The target is cytochrome c, class I, from Pseudomonadota.

Target sequence: MKLLTTLFLAGGLMTASFAYAAPDADAAQALLKKSNCTKCHSVDKKKDGPAYKEVAKKYKGKADAEAKLLTHITTGPMIEIDGVKEEHSKVKSSDVAEQKNLVQWILSL

Starting nanobody, numbered sequentially along the chain: EVQLVESGGGLVQPGGSLTLSCAASGSIINNFALAWYRQAPGKKRELVAGINSRDSTAYMDSVKGRFTISRDNAKNSVYLQMNSLRAEDTAVYYCTALDARGRGIDPTLYWGQGTLVTVSS

Here is the predicted structure of the unmutated complex.
């Protein structure tokens, strides 16, 4: 008589519930507008900056895509547009959830 | 390639202070954007603080006023001064460097291996 004393099959407990919410597109677009990102970007067409669909395509399958975009929009790195160096704009939010939502919405395009 | 090595993590009591350091090698990082990320047990990785090559800074809300990011280009290094530490600051802290100079839509992001900060009584 051996009750299987409860060696937790630890692997089984982790399967349940990776319920990732889809990005909130309305919130992402509101933050873009508030941050003036549409001055240089659009979803479909290159402007001074790349189209967001091109950003999403480039980053498809890359493990650090979220961190690259987060660092880019929060630090405002020096970039070059048509031979002119300038500081990239920073997103007008210090709320991590809003920042991540915007990045995930861009990556979903 | 850039290698990043963090140091300064450890055990500290609530209300205490730590200074994290990150030394870069393999390239000069003067023109890179630098950041600290952290990942607490059971949580997703989150951006804590960033600083660009012009010393413009950004902080997550929960660390504003308590944490200060700085860079020292002569030492090819970035620092995170952490004051008024709380239990929720317990995490592995990672240094990062982003090379975005004229690289369009695929900049290179470099990562350190992390240093553990534990805030416990």
């Amino acid at each position: 008589m051996k009750l299987l004393t409860t060696l937790f099959l630890a692997g089984g407990l982790m399967t349940a519930s990776f319920a990732y919410a889809a990005p909130d597109a309305d919130a992402a677009q509101a933050l873009l507008k508030k941050s003036n990102c549409t001055k240089c970007h659009s979803v479909d067409k290159k402007k001074d900056g790349p189209a967001y669909k091109e950003v999403a395509k480039k980053y498809k399958g890359k493990a650090d895509a979220e961190a690259k975009l987060l660092t880019h929009i929060t630090t405002g790195p020096m970039i070059e547009i048509d031979g002119v160096k300038e500081e990239h704009s920073k997103v007008k939010s210090s709320d991590v959830a809003e920042q991540k939502n915007l990045v995930q919405w861009i990556l979903s395009l | 390639e850039v290698q990043l090595v963090e140091s300064g993590g450890g055990l500290v009591q609530p209300g205490g202070s730590l200074t994290l350091s990150c030394a870069a090698s393999g390239s000069i990082i003067n023109n890179f954007a630098l950041a600290w990320y952290r990942q607490a047990p059971g949580k997703k990785r989150e951006l804590v603080a960033g600083i660009n090559s012009r010393d413009s800074t950004a902080y997550m809300d929960s660390v504003k006023g308590r944490f200060t990011i700085s860079r020292d280009n002569a030492k090819n290094s970035v620092y995170l001064q952490m004051n008024s530490l709380r239990a929720e600051d317990t995490a592995v802290y990672y240094c990062t460097a982003l090379d975005a100079r004229g690289r369009g839509i695929d900049p290179t992001l470099y990562w350190g291996q992390g240093t553990l900060v534990t805030v416990s009584s």

All structures and binding effects described here were computed, and none were measured.

## Round 1: positions 52 and 109

Changing the binder's N to L at position 52 (CDR2) and L to I at position 109 (CDR3) greatly reduced predicted binding. N52 had hydrogen-bonded to target E87 and the backbone of T75 and G76, which a leucine side chain cannot do, while L109 had rested against target A67 and K68. The variant could not be placed reliably, so either loss may have mattered. The starting design remained the template, the running best on which each variant was built.

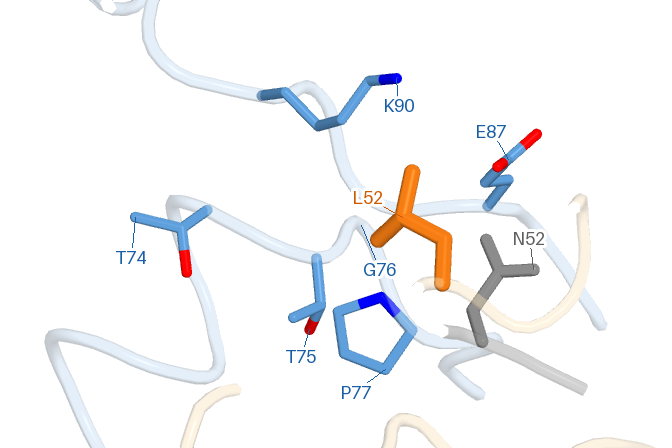
N to L at position 52, with the old side chain gray, the new one orange, and target residues including T75, G76 and E87 blue. Each close-up shows one of several predicted models, with close polar atoms joined by dashes; a bond that most other predictions lack is treated as absent in the text.

## Round 2: positions 56 and 105

S to G at position 56 (CDR2) with I to P at position 105 (CDR3) was computed to be unfavorable. Glycine gave up a hydrogen bond to target K90. I105 had packed against target P50, V55 and K58 and hydrogen-bonded through its backbone to Y59, whereas proline, which lacks a backbone NH, only grazed K58 and Y59. Neither change was kept.

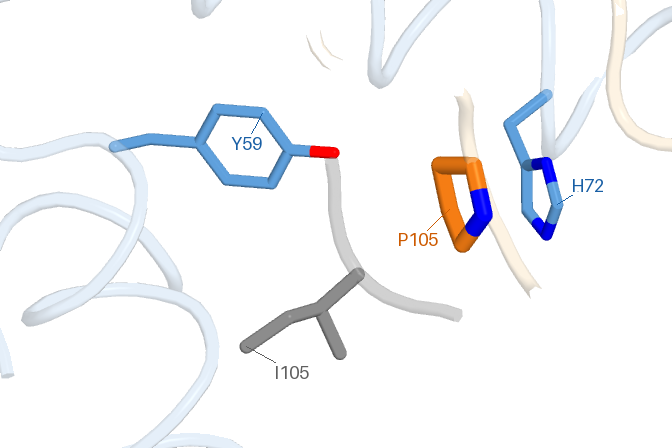
I to P at position 105 near target Y59 and H72, with the old binder laid onto the new pose.

## Round 3: positions 50 and 57

With G to T at position 50 and T to Q at position 57, both in CDR2, predicted affinity decreased sharply. G50 had lightly touched target T75, and the T57 backbone had hydrogen-bonded to target K90. Crowding at position 50 was plausible, but no dependable model of the complex emerged. The template stood.

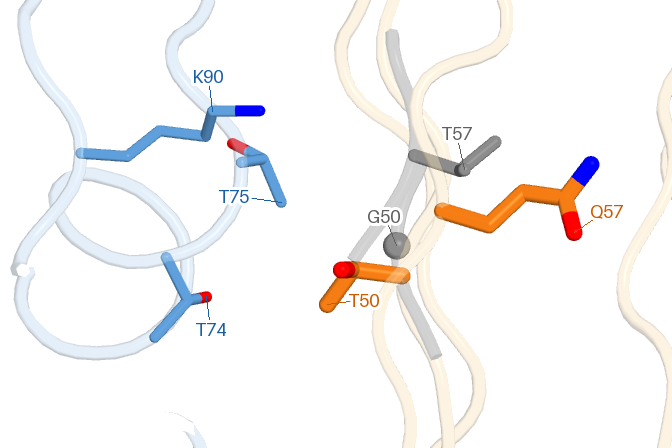
G to T at position 50 and T to Q at position 57, with target T74, T75 and K90.

## Round 4: position 50

G to R at position 50, alone, was predicted to impair binding severely and was dropped. The binding geometry was again uncertain. Together with round 3, this suggested that there was little room for a side chain beside target T75.

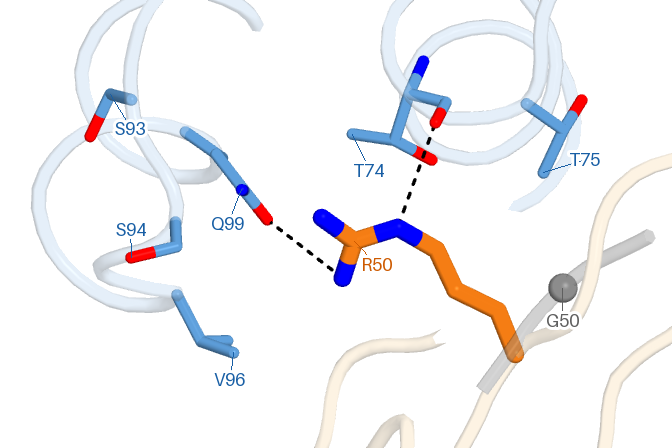
G to R at position 50, with target residues including T74, T75 and V96.

## Round 5: positions 31 and 105

N to S at position 31 (CDR1) with I to M at position 105 increased predicted affinity, and this variant became the template. Neither residue at 31 made a lasting target contact. M105 kept isoleucine's contacts and also reached target E54, so its longer, flexible chain probably fitted this helix better, although the change was not tested alone.

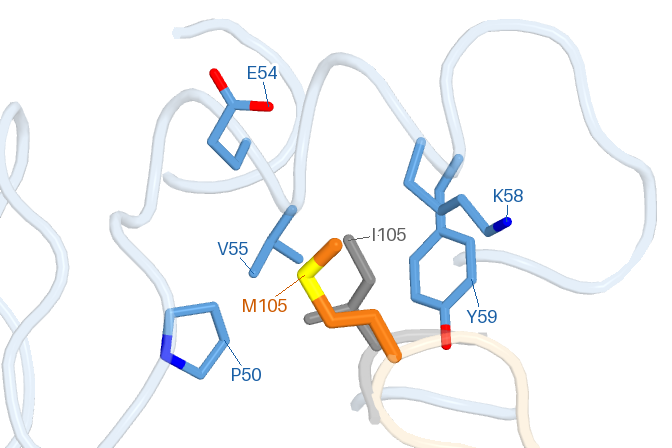
I to M at position 105, with target P50, E54, V55, K58 and Y59.

## Round 6: position 54

After R to K at position 54 (CDR2), predicted binding was essentially unchanged. Both residues lay against target M78, presumably because each offers a long aliphatic stem. The template kept arginine.

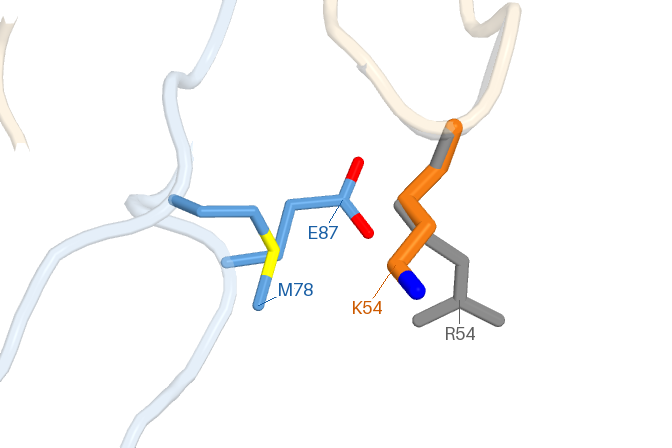
R to K at position 54, with target M78 and E87.

## Round 7: positions 52 and 54

N to I at position 52 with R to K at position 54 was strongly disfavored by the calculation and set aside. The variant had no reliable placement. Since K54 alone had been tolerated, the likely cause was isoleucine's inability to replace the hydrogen bonds from N52 to target T75, G76 and E87.

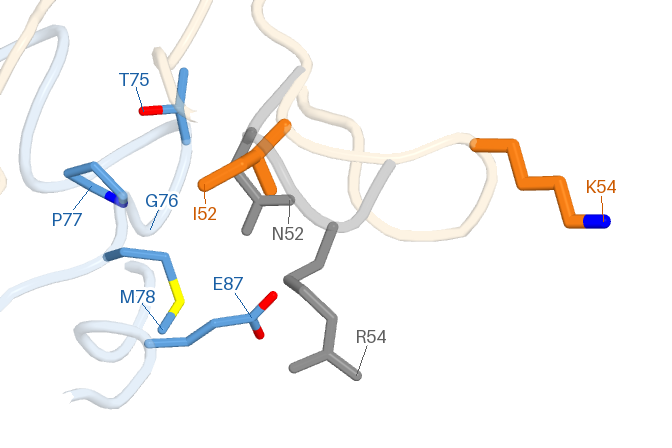
N to I at position 52 and R to K at position 54, with target T75 through M78 and E87.

## Round 8: positions 33 and 58

Combining A to L at position 33 (CDR1) with A to F at position 58 (CDR2) caused a large decrease in predicted affinity. A33 had nestled against target T75 and P77, and A58 had just brushed target T74. Either larger residue may have crowded this surface, though no trustworthy structure was available to show it. Both alanines stayed.

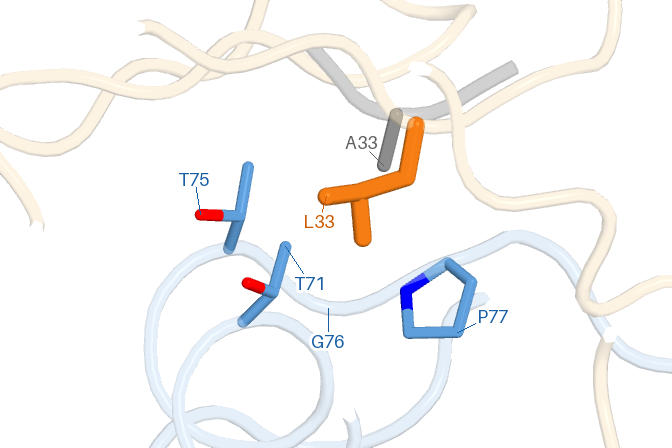
A to L at position 33, with target T71, T75, G76 and P77.

## Round 9: positions 100 and 105

A to V at position 100 and M to I at position 105, both in CDR3, left predicted binding about the same, and the template was retained. Valine touched target P77 as alanine had. Isoleucine held none of methionine's contacts steadily, despite having packed there in the starting design. The changes may have offset each other, but the contacts did not establish this.

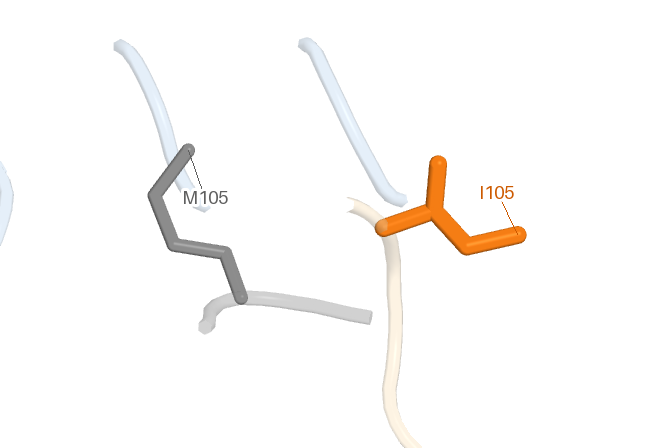
M to I at position 105, with the old binder laid onto the new pose and no target residue close enough to draw.

## Round 10: positions 35 and 53

A to Q at position 35 (CDR1) with S to F at position 53 (CDR2) was predicted to impair binding and was not adopted. Both original residues had made only marginal contact. Q35 now packed against target T71 and T75, and F53 against target P77, M78 and E87. Among other shifts, binder R54 traded target M78 for a salt bridge to E87, binder A33 lost target T75, and binder K64 lost its hydrogen bond to target S94. These mixed gains and losses gave no clear explanation.

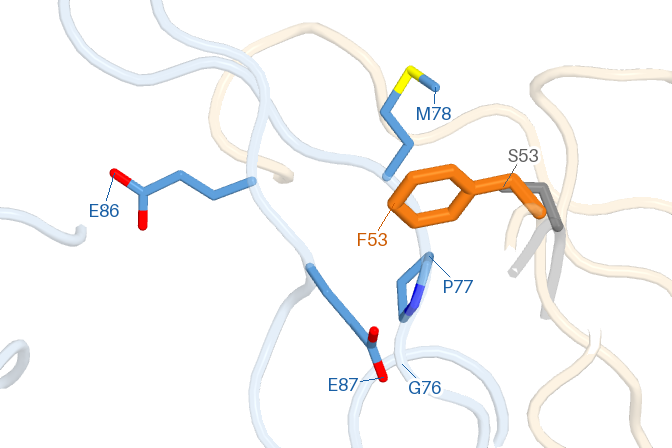
S to F at position 53, with target residues including P77, M78 and E87.

## Round 11: positions 35 and 52

A to L at position 35 together with N to L at position 52 was computed to be highly unfavorable, leaving the template as it was. No convincing complex was obtained. Added bulk near target T71 may have contributed, but the result matched the other variants lacking N52's hydrogen-bonding amide.

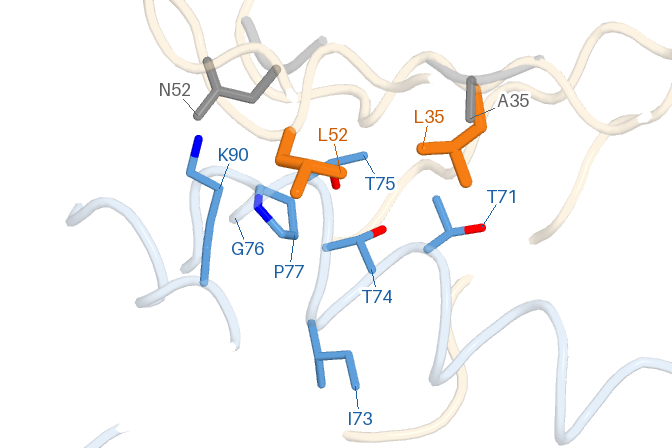
A to L at position 35 and N to L at position 52, laid onto the earlier pose near target T71, T75 and G76.

## Round 12: positions 56 and 105

With S to D at position 56 and M to K at position 105, predicted binding was reduced. D56 replaced the hydrogen bond to target K90 with a salt bridge, but sat near the like-charged target E87. K105 lost methionine's packing and its backbone bond to target Y59. New salt bridges from binder R54 and D106 to target E87 and K58, respectively, apparently did not compensate, and both changes were discarded.

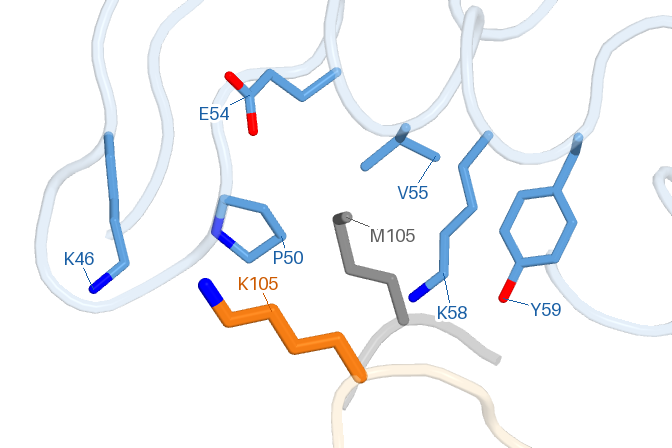
M to K at position 105, with target residues including P50, E54, V55, K58 and Y59.

## Round 13: positions 53 and 100

S to W at position 53 with A to V at position 100 was predicted to improve binding, and both entered the template. Where serine had only skimmed target M78, the broad indole ring covered P77, M78, E86 and E87. V100 kept target P77 and added H72. Binder A33 and R54 lost their packing on target T75 and M78, respectively. The added nonpolar surface probably outweighed these losses, but neither change could be credited separately.

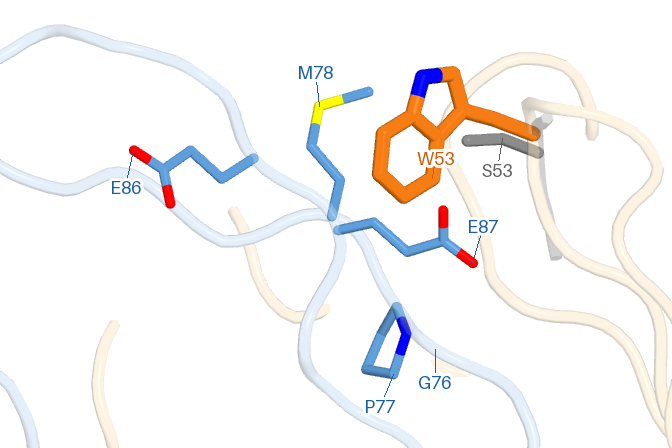
S to W at position 53, with target G76, P77, M78, E86 and E87.

## Round 14: positions 56 and 101

S to Y at position 56 with R to H at position 101 (CDR3) decreased predicted affinity, so neither was carried forward. Tyrosine leaned on target K90 without serine's hydrogen bond, and binder T57 also lost its backbone bond to that lysine. H101 did not maintain arginine's contact with target M78. Either loss could have contributed.

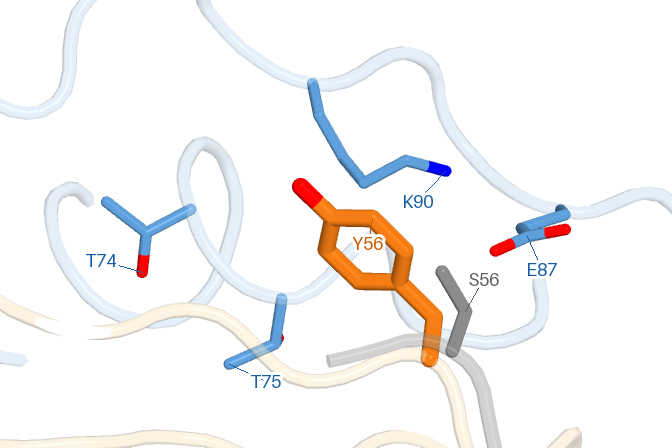
S to Y at position 56, with target T74, T75, E87 and K90.

## Round 15: positions 56 and 106

Pairing S to Y at position 56 with D to E at position 106 (CDR3) was strongly disfavored by the calculation, and the template stood. The hydrogen bonds to target K90 disappeared again, as did a backbone bond between binder D61 and target S94. D106 had formed salt bridges with target K62 and K68, whereas the longer glutamate paired with K58. The steeper drop than in round 14 suggested an additional cost from E106.

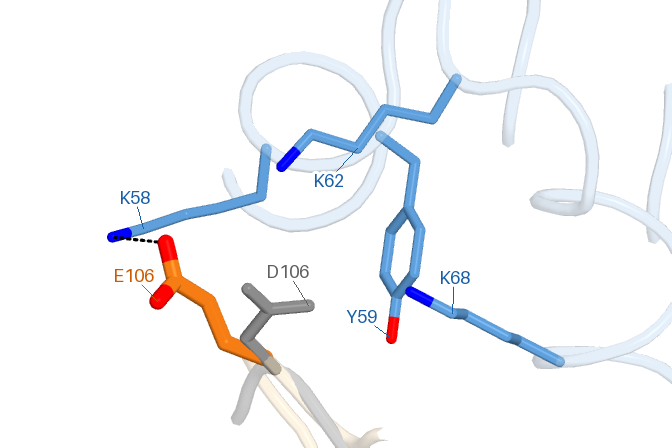
D to E at position 106, with target K58, Y59, K62 and K68.

## Round 16: position 107

P to L at position 107 (CDR3) was computed to be favorable and was kept. Leucine retained the backbone hydrogen bond to target K68, added one to Y59, and packed against Y59, K68 and H72. Replacing proline frees a backbone NH, and leucine reaches farther, so both features probably helped. Binder framework residues Y37 and L47 also gained contact with target L70.

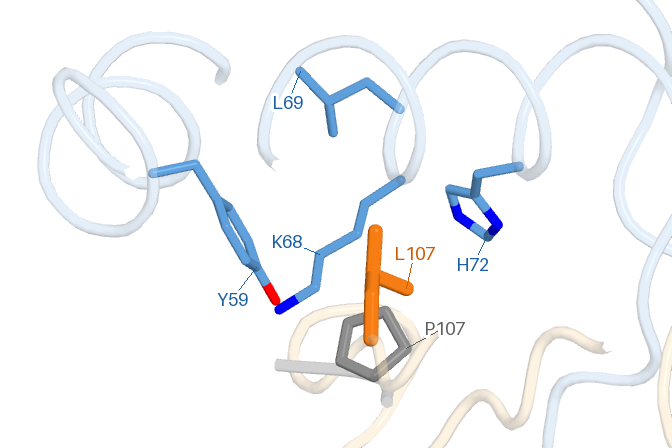
P to L at position 107, with target Y59, K68, L69 and H72.

## What the predictions favor

The best design of the series carried S31, W53, V100, M105 and L107. Its predicted binding was greatly improved over the start, and its interface was modelled with confidence.

Final sequence: EVQLVESGGGLVQPGGSLTLSCAASGSIINSFALAWYRQAPGKKRELVAGINWRDSTAYMDSVKGRFTISRDNAKNSVYLQMNSLRAEDTAVYYCTALDVRGRGMDLTLYWGQGTLVTVSS

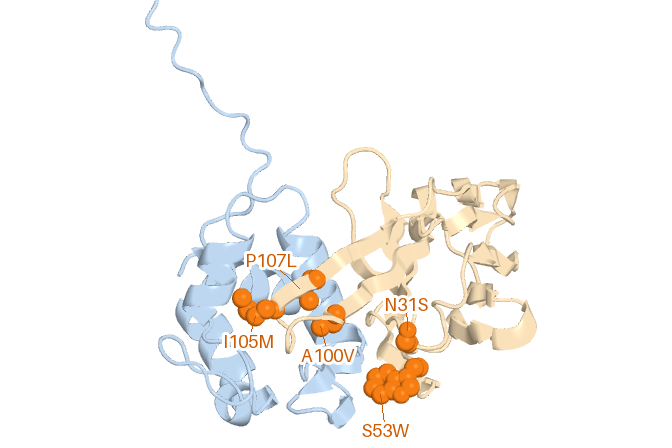
The whole final complex, with the target pale blue, the binder pale orange, and side chains that differ from the start as orange spheres.

In CDR3, the predictions favored nonpolar side chains against the target's helices. Leucine at 107, beside target Y59, K68 and H72, was the only gain isolated by a single change. Methionine at 105 and valine at 100 were each favored within a pair, as was tryptophan at CDR2 position 53, over target P77, M78, E86 and E87. The binder's framework also carried contacts, notably through Y37, L47, D61 and W111, but was not varied.

Elsewhere in CDR2, the predictions favored compact polar residues: asparagine at 52 for target G76 and E87, and serine at 56 for target K90. Position 54 accepted arginine or lysine. At CDR3 position 106, aspartate appeared preferable to glutamate, although salt bridges alone did not explain this, since D106 also paired with target K58 in the final design.

The clearest things to avoid were hydrophobic replacements for binder N52 and added bulk at G50. Variants with larger residues at 33, 35 or 58, or with proline or lysine at 105, were also disfavored, though always alongside another change.